# Reshaping a minibinder against an ester cyclase

A phenylalanine sat in a loop beside a patch of strands on the target, an ester cyclase from Acidimicrobiales. A helical minibinder of 66 residues was modelled against this site. All structures and effects described here came from computation, and none was measured experimentally.

Target sequence: MSSNDSDKIRLVEEHYQSFWHGNLDDFDQQLSPDFVDESAPPGARQGPLGVKEWAAVARSVFSPMAVTIDDAMVADNVVVVHARWRGRQVVEFMGRQPADGDITFGGIVVWQFGDDGRIARRTAFFDPQTAMKVVPA

Starting binder: QRLSARDAFFQILKRYFKRQPGHSEESKEFYLQFLLDFLESDRKQYGDDDLVEEFLNDFKDFLKEA

The two are predicted to dock like this:
Amino acid sequence: MSSNDSDKIRLVEEHYQSFWHGNLDDFDQQLSPDFVDESAPPGARQGPLGVKEWAAVARSVFSPMAVTIDDAMVADNVVVVHARWRGRQVVEFMGRQPADGDITFGGIVVWQFGDDGRIARRTAFFDPQTAMKVVPA
Amino acid sequence: QRLSARDAFFQILKRYFKRQPGHSEESKEFYLQFLLDFLESDRKQYGDDDLVEEFLNDFKDFLKEA
Repeated sequence: MSSNDSDKIRLVEEHYQSFWHGNLDDFDQQLSPDFVDESAPPGARQGPLGVKEWAAVARSVFSPMAVTIDDAMVADNVVVVHARWRGRQVVEFMGRQPADGDITFGGIVVWQFGDDGRIARRTAFFDPQTAMKVVPA
Repeated sequence: QRLSARDAFFQILKRYFKRQPGHSEESKEFYLQFLLDFLESDRKQYGDDDLVEEFLNDFKDFLKEA
């Protein structure tokens, strides 16, 4: 794995940290102006502004939330990661009630980088078998 | 680009499968669906191609060996 490949993985990690710590202004340096989230909810605004709007909502529903990258592979301008989320749902969201305990979920996320070295596209594939499991205390 | 990303997704998915505890035939169907969701996303972004069936068959063979 080249140092350029490690830089791409590092940027993805930094984006997750900025997202869940609420450092939303970081997105302007991390995401391309033409950023597309293929997995965004219907009606969501695209681009960095849309991600900032979603992050604000997500952080109000899930507080705290931590993301761990368990595996990553770089192929040219694409990074594929296996990631896990663990946190706490604190308000009702999309028909789901808060659980008594932490929740976890995981999936594989494809991140595509643009020519400007910033993230240009995200597509997420969540594992339905691990979706929103409650972790015993 | 497309083939490289597809190979990377395939390898990550195989590693993900091997990390999970226990595999029933029902569980294997969920992993197959995982790949199908990716291939549909890939088709929407880049159009049809003749390599999709090969990736699918290779993954099905991988699942039989587990």

The binder's first helix lay across the target's Met73, Val78, Val80 and Ile108, while its second helix met the target's loop phenylalanine, Phe125. Each round altered the best design so far, called the parent sequence, and was compared with it.

## Round 1: Phe9 to Glu

Replacing Phe9 with Glu in the first helix was predicted to destabilize the complex severely. The ring had rested against the target's Ile108, Val110 and Phe125, and without it no reliable binding pose emerged. Burying a carboxylate among these nonpolar side chains was probably too costly.

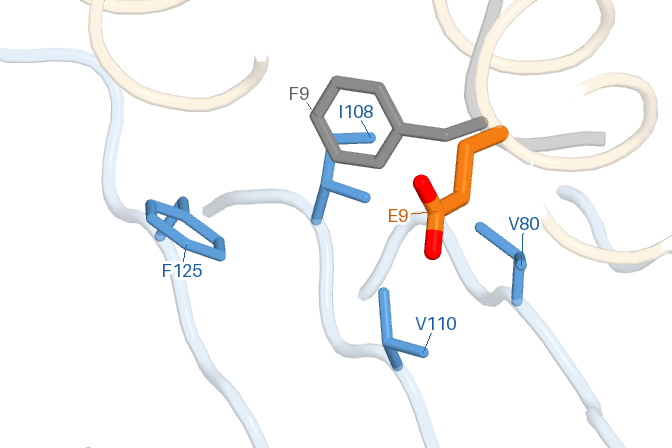
Phe9 to Glu near the target's Ile108, Val110 and Phe125, with the old side chain gray, the new one orange and target residues blue. In every panel, a dashed line is a polar contact in that particular model; only those that persist from model to model count as bonds in the text.

## Round 2: Gln1 to Ser, Ala5 to Val

With Gln1 changed to Ser and Ala5 to Val, predicted binding was stronger. Gln1, in the terminal loop, had touched the target's Asp76 and hydrogen-bonded to its Asn77; Ser1 made a backbone hydrogen bond to Asp76 instead. Val5 kept alanine's contact with the target's Val78, perhaps covering it more fully, although neither replacement was tested alone. The binder's Arg19 lost a hydrogen bond to the target's His82. This design became the parent sequence.

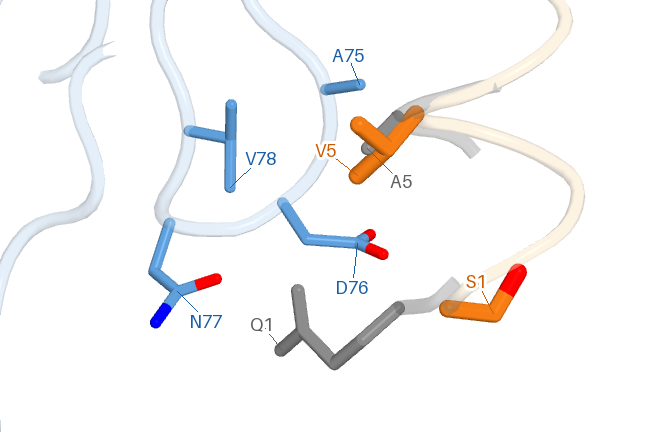
Gln1 to Ser and Ala5 to Val beside the target's Asp76, Asn77 and Val78.

## Round 3: Ile12 to Lys, Arg19 to Asn, Phe38 to Ile, Ser41 to Thr

The design combining Ile12 to Lys, Arg19 to Asn, Phe38 to Ile and Ser41 to Thr ranked far lower and could not be placed with confidence. Ile12 had nestled among the target's Asp71, Ala72, Met73, Val80 and Ile108, a largely nonpolar setting likely to disfavor lysine. Asn19 could not reproduce arginine's salt bridge to the target's Asp71, and both second-helix replacements altered neighbors of its Phe125.

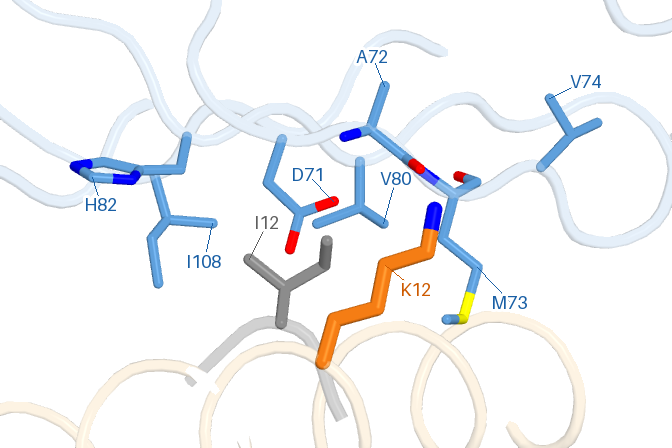
Ile12 to Lys, overlaid on the parent's pose, among the target's Met73, Val80 and Ile108.

## Round 4: Gln11 to Ser, Ile12 to Trp, Arg19 to Glu, Phe34 to Trp

Gln11 to Ser, Ile12 to Trp, Arg19 to Glu and Phe34 to Trp were together predicted to weaken binding greatly. No dependable pose remained. Ser11 shortened a side chain that had touched the target's Met73, the tryptophans may have crowded their sites, and Glu19 put an acid where the target's Asp71 had met a base.

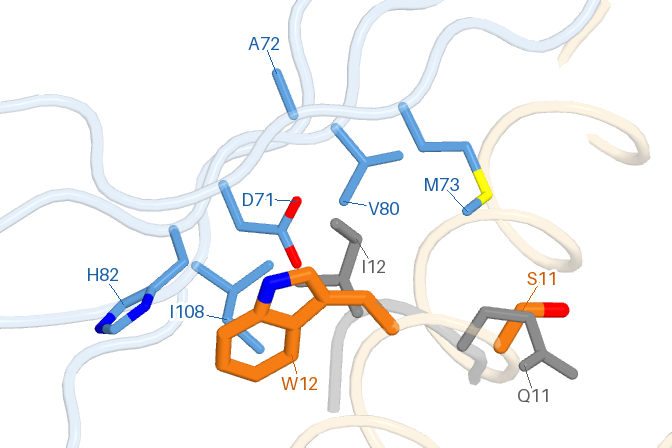
Gln11 to Ser and Ile12 to Trp, superimposed on the parent's pose, near the target's Met73 and Val80.

## Round 5: Phe9 to Thr, Ser27 to Glu, Phe34 to Tyr, Gln45 to Arg

Predicted binding was weaker with Phe9 to Thr, Ser27 to Glu, Phe34 to Tyr and Gln45 to Arg. Thr9 only grazed the target's Val80 and Ile108, suggesting it was too small to stand in for the ring. Glu27 lost serine's hydrogen bond to the target's Gln129. Tyr34 kept the target's Phe125 and Phe126 but lost its Asp127, while Arg45 left the target's Arg121 and merely brushed its Glu38.

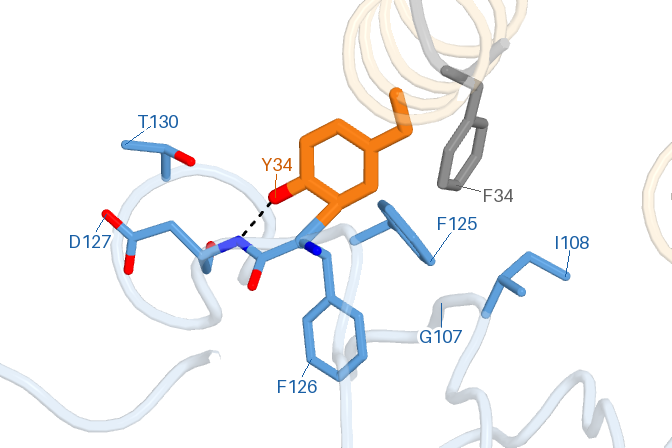
Phe34 to Tyr beside the target's Phe125, Phe126 and Asp127.

## Round 6: Ile12 to Thr, Arg15 to Tyr

Changing Ile12 to Thr and Arg15 to Tyr was predicted to destabilize the complex greatly, leaving its arrangement uncertain. Threonine brought a hydroxyl into isoleucine's nonpolar seat, and tyrosine lacked the charge for Arg15's salt bridge to the target's Asp71. Either change could have been responsible.

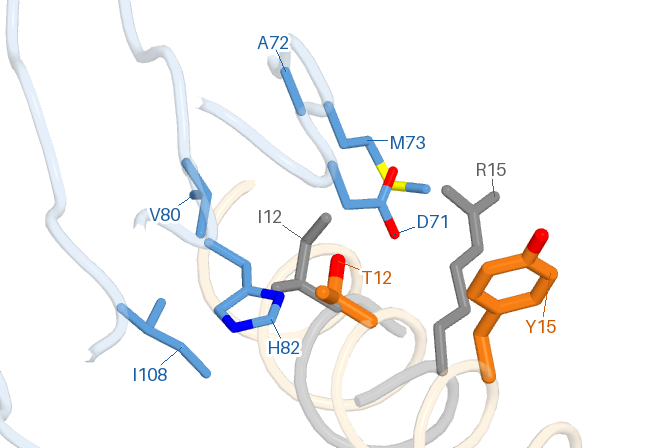
Ile12 to Thr and Arg15 to Tyr, laid over the parent's pose, near the target's Asp71, Met73 and Val80.

## Round 7: Asp37 to Lys

Asp37 to Lys, in the second helix, ranked far lower. Lysine touched the target's Phe125 just as aspartate had, although the binder's Ser41 lost contact with that ring. These small differences did not explain so large an effect.

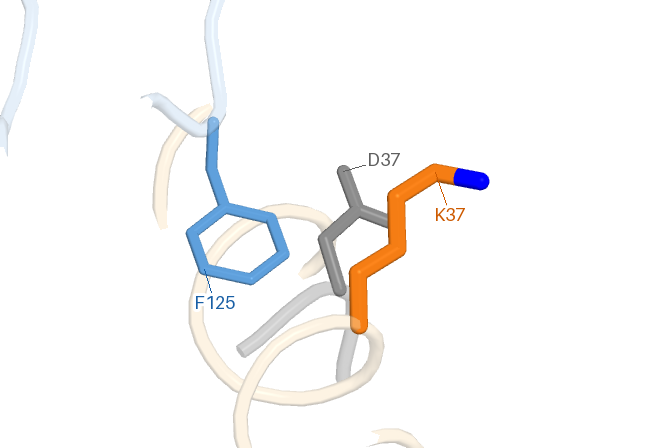
Asp37 to Lys next to the target's Phe125.

## Round 8: Arg19 to Tyr, Phe30 to Tyr, Phe38 to Val, Gln45 to Trp

A variant carrying Arg19 to Tyr, Phe30 to Tyr, Phe38 to Val and Gln45 to Trp was predicted to bind much more weakly, with no trustworthy pose. Tyr19 gave up the charge facing the target's Asp71, and Val38 removed a ring that had met its Phe125. Tyr30 added a hydroxyl near the target's Pro128 and Gln129, and Trp45 added bulk beside its Arg121. Their effects could not be separated.

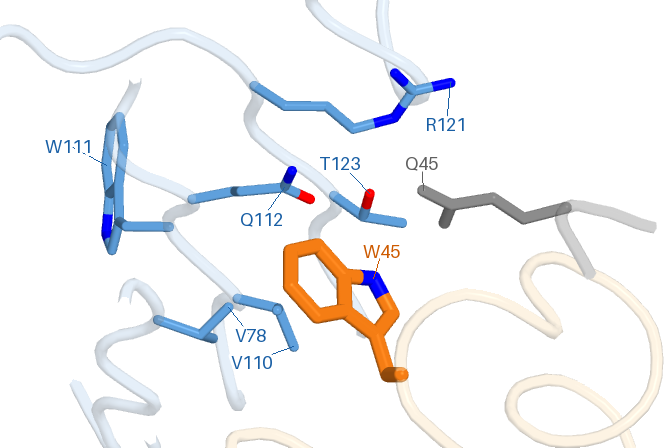
Gln45 to Trp, placed on the parent's pose, near the target's Gln112, Arg121 and Thr123.

## Round 9: Tyr16 to Met

Tyr16 to Met, in the first helix, was predicted to stabilize the complex. Tyrosine had leaned on the target's His82 and hydrogen-bonded to its Asp127. Methionine gave up that bond, kept His82 and reached the target's Ile108, so flexible nonpolar packing apparently outweighed the polar contact. Met16 joined the parent sequence.

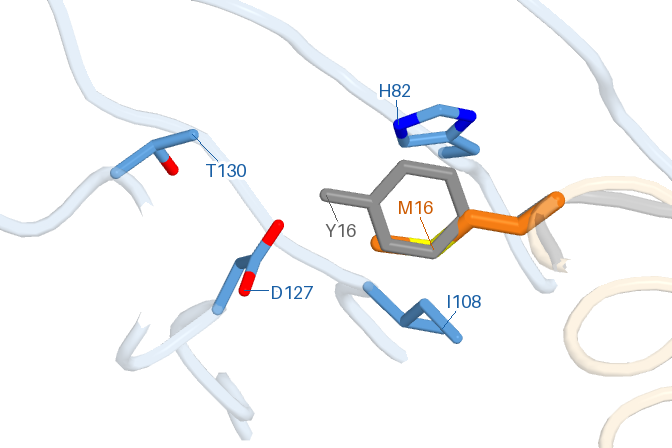
Tyr16 to Met near the target's His82, Ile108 and Asp127.

## Round 10: Val5 to Ser, Arg19 to Asn, Tyr31 to Phe, Ser41 to Thr

After Val5 to Ser, Arg19 to Asn, Tyr31 to Phe and Ser41 to Thr, predicted binding was much weaker. Ser5 still touched the target's Val78, and Phe31 gained contact with its Asp127. However, Asn19 lost the salt bridge to the target's Asp71, and both Thr41 and the binder's Phe38 came away from its Phe125. Those losses plausibly outweighed the gain.

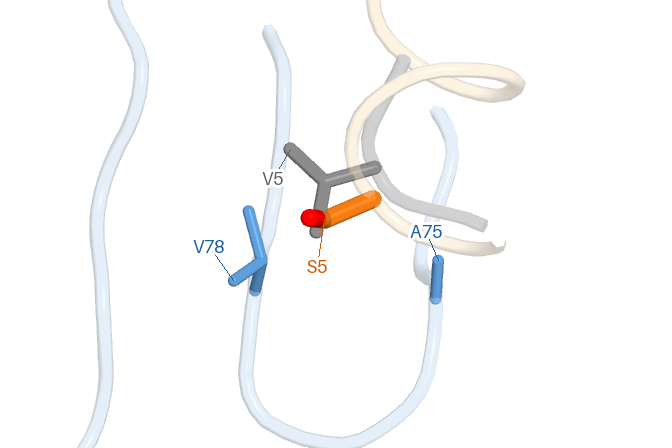
Val5 to Ser beside the target's Ala75 and Val78.

## Round 11: Phe34 to Arg

Phe34 to Arg was predicted to weaken binding sharply. The ring had spanned the target's Gly107, Phe125, Phe126 and Asp127, whereas arginine retained only Phe125. The binder shifted, and its Ile12 parted from the target's Ile108. A charged group seemed poorly suited to this position.

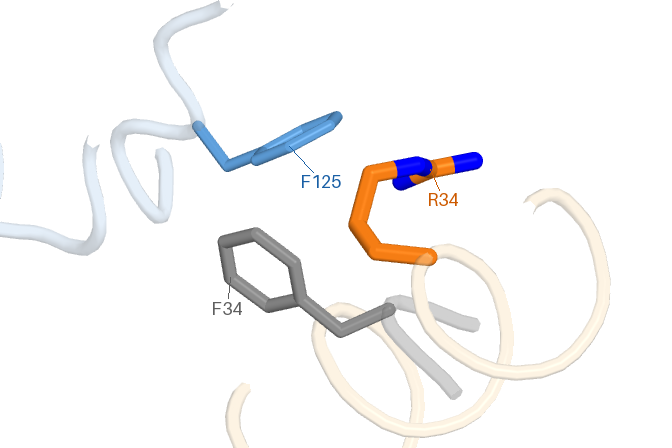
Phe34 to Arg beside the target's Phe125, with the old binder overlaid on the new pose.

## Round 12: Ile12 to Leu, Ser27 to Phe

Pairing Ile12 to Leu with Ser27 to Phe gave a design that ranked lower. Leu12 kept isoleucine's partners and added the target's Val81, while Phe27 reached its Gln129 where serine had made no lasting contact. New hydrogen bonds also formed to the target's Gln112, so the contacts left the decline unexplained.

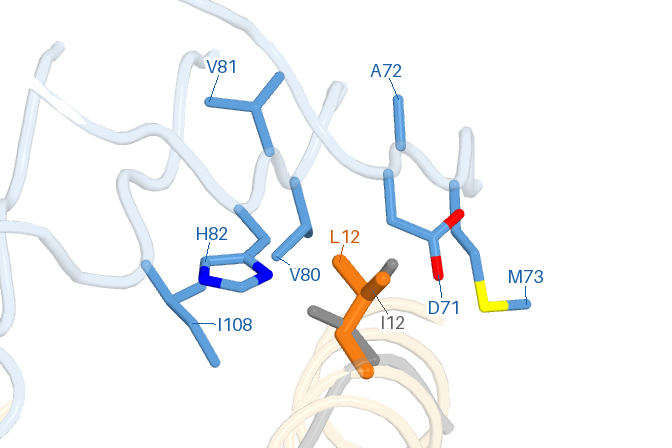
Ile12 to Leu among the target's Met73, Val80, Val81 and Ile108.

## Round 13: Phe34 to Met, Ser41 to Asn

With Phe34 replaced by Met and Ser41 by Asn, the binder was predicted to bind more tightly. Like Arg34, Met34 kept only the target's Phe125 among the ring's partners, but it carried no charge. Asn41 stayed against Phe125 and added a hydrogen bond to the target's Glu38. Either replacement may have helped, and both entered the parent sequence.

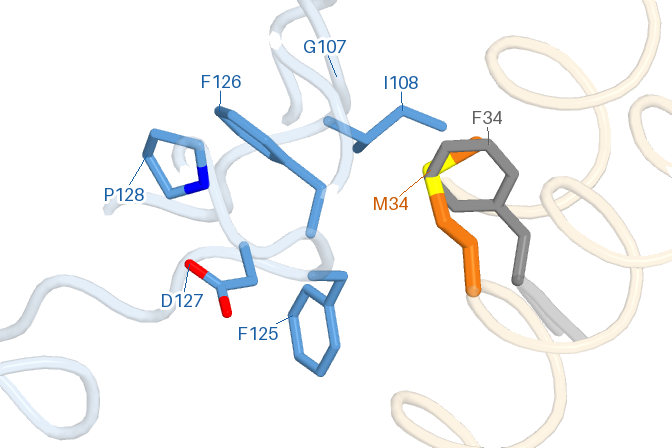
Phe34 to Met near the target's Ile108, Phe125 and Phe126.

## Round 14: Val5 to Leu, Ile12 to Val

Val5 to Leu and Ile12 to Val left predicted binding about the same. Leu5 still met the target's Val78. The shorter Val12 lost the target's Asp71 and Ala72 but held its Met73, Val80, His82 and Ile108, perhaps the more important partners. The parent sequence was retained.

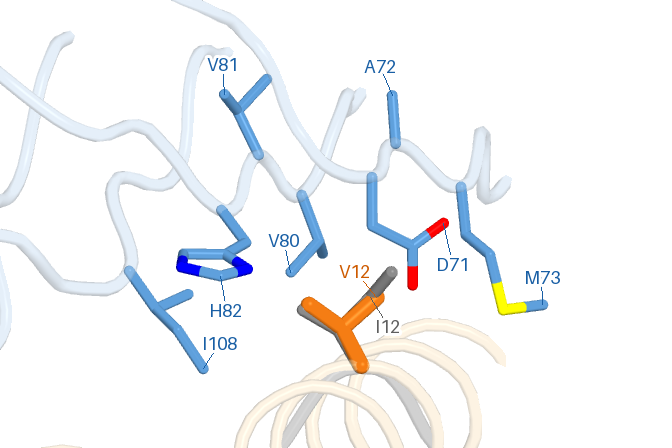
Ile12 to Val among the target's Met73, Val80, His82 and Ile108.

## Round 15: Ser4 to Glu, Phe10 to Leu, Gly22 to Asp, Phe30 to Glu

Together, Ser4 to Glu, Phe10 to Leu, Gly22 to Asp and Phe30 to Glu were predicted to strengthen binding. Glu4 traded a hydrogen bond to the target's Asp76 for a like-charge approach, and Glu30 lost contact with its Ala131. Positions 10 and 22 had no persistent target contact before or after. Elsewhere, the binder's Asp37 met the target's Phe125 and Gln45 hydrogen-bonded to its Gln112. The replaced residues' own contacts did not explain the gain, but all were carried forward.

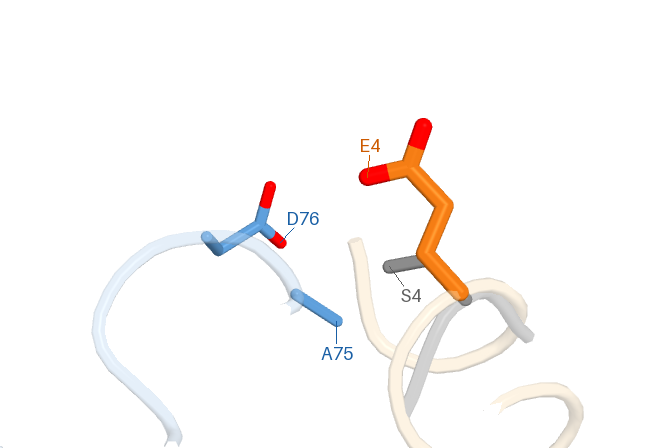
Ser4 to Glu beside the target's Ala75 and Asp76.

## Round 16: Gln11 to Arg, Gln45 to Arg

The design with Gln11 to Arg and Gln45 to Arg ranked about level with the parent sequence, which was kept. Arg11 preserved contact with the target's Met73. Arg45 exchanged the hydrogen bond to the target's Gln112 for a salt bridge to its Glu38, but also approached its Arg121, so attraction and repulsion may have cancelled.

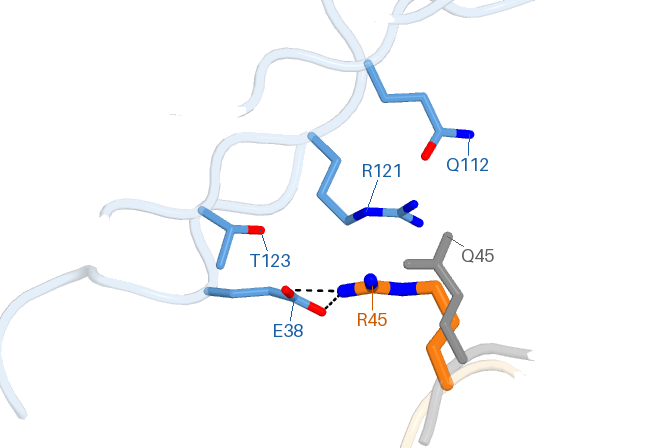
Gln45 to Arg among the target's Glu38, Gln112 and Arg121.

## Round 17: Gln45 to Arg, Leu51 to Ser

Predicted binding barely changed with Gln45 to Arg and Leu51 to Ser. Arg45 again paired with the target's Glu38 while crowding its Arg121, and the binder's Arg19 lost its salt bridge to the target's Asp71. Position 51, in the third helix, stayed clear of the target. Neither replacement was adopted.

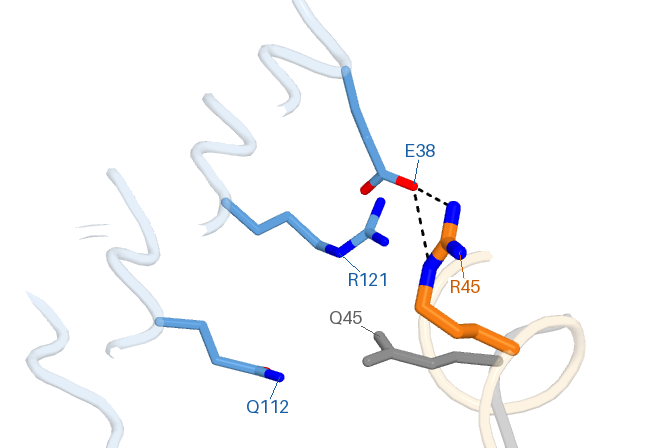
Gln45 to Arg near the target's Glu38, Gln112 and Arg121.

## What this target wants from a binder

The best design came from round 15. It ranked far higher than the start and had a confidently predicted interface, with Ser1, Glu4, Val5, Leu10, Met16, Asp22, Glu30, Met34 and Asn41 as its replacements.

Final binder: SRLEVRDAFLQILKRMFKRQPDHSEESKEEYLQMLLDFLENDRKQYGDDDLVEEFLNDFKDFLKEA

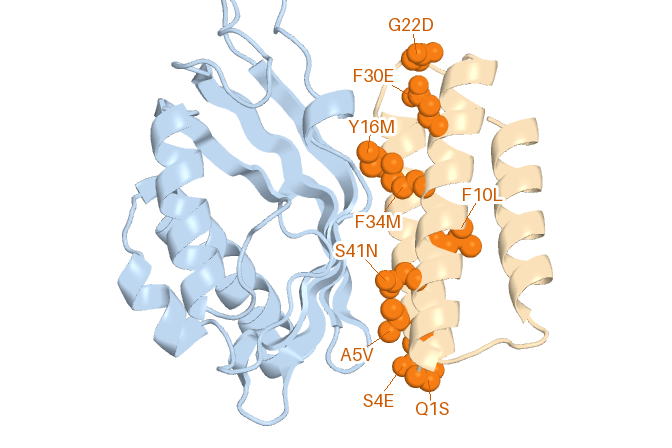
The final complex, with the target pale blue, the binder pale orange and the changed side chains as orange spheres.

The predictions favored a nonpolar face on the binder's first helix: Val or Leu at 5 against the target's Val78, Phe at 9 against its Ile108, Val110 and Phe125, Ile or Val at 12 over its Met73 and Val80, and Met at 16 reaching its His82 and Ile108. The binder's Arg15 and Arg19 supplied positive charge for the target's Asp71. Every design that replaced either fared much worse, though always alongside other changes.

On the second helix, the predictions favored surrounding the target's Phe125 with Met34, Asp37, Phe38 and Asn41, the last also bonding to the target's Glu38. Arginine at 45 offered no net advantage over glutamine. The clearest things to avoid were Glu at 9, Arg at 34 and Lys at 37, each strongly disfavored alone, while combined replacements also argued against polar or very bulky side chains at 12.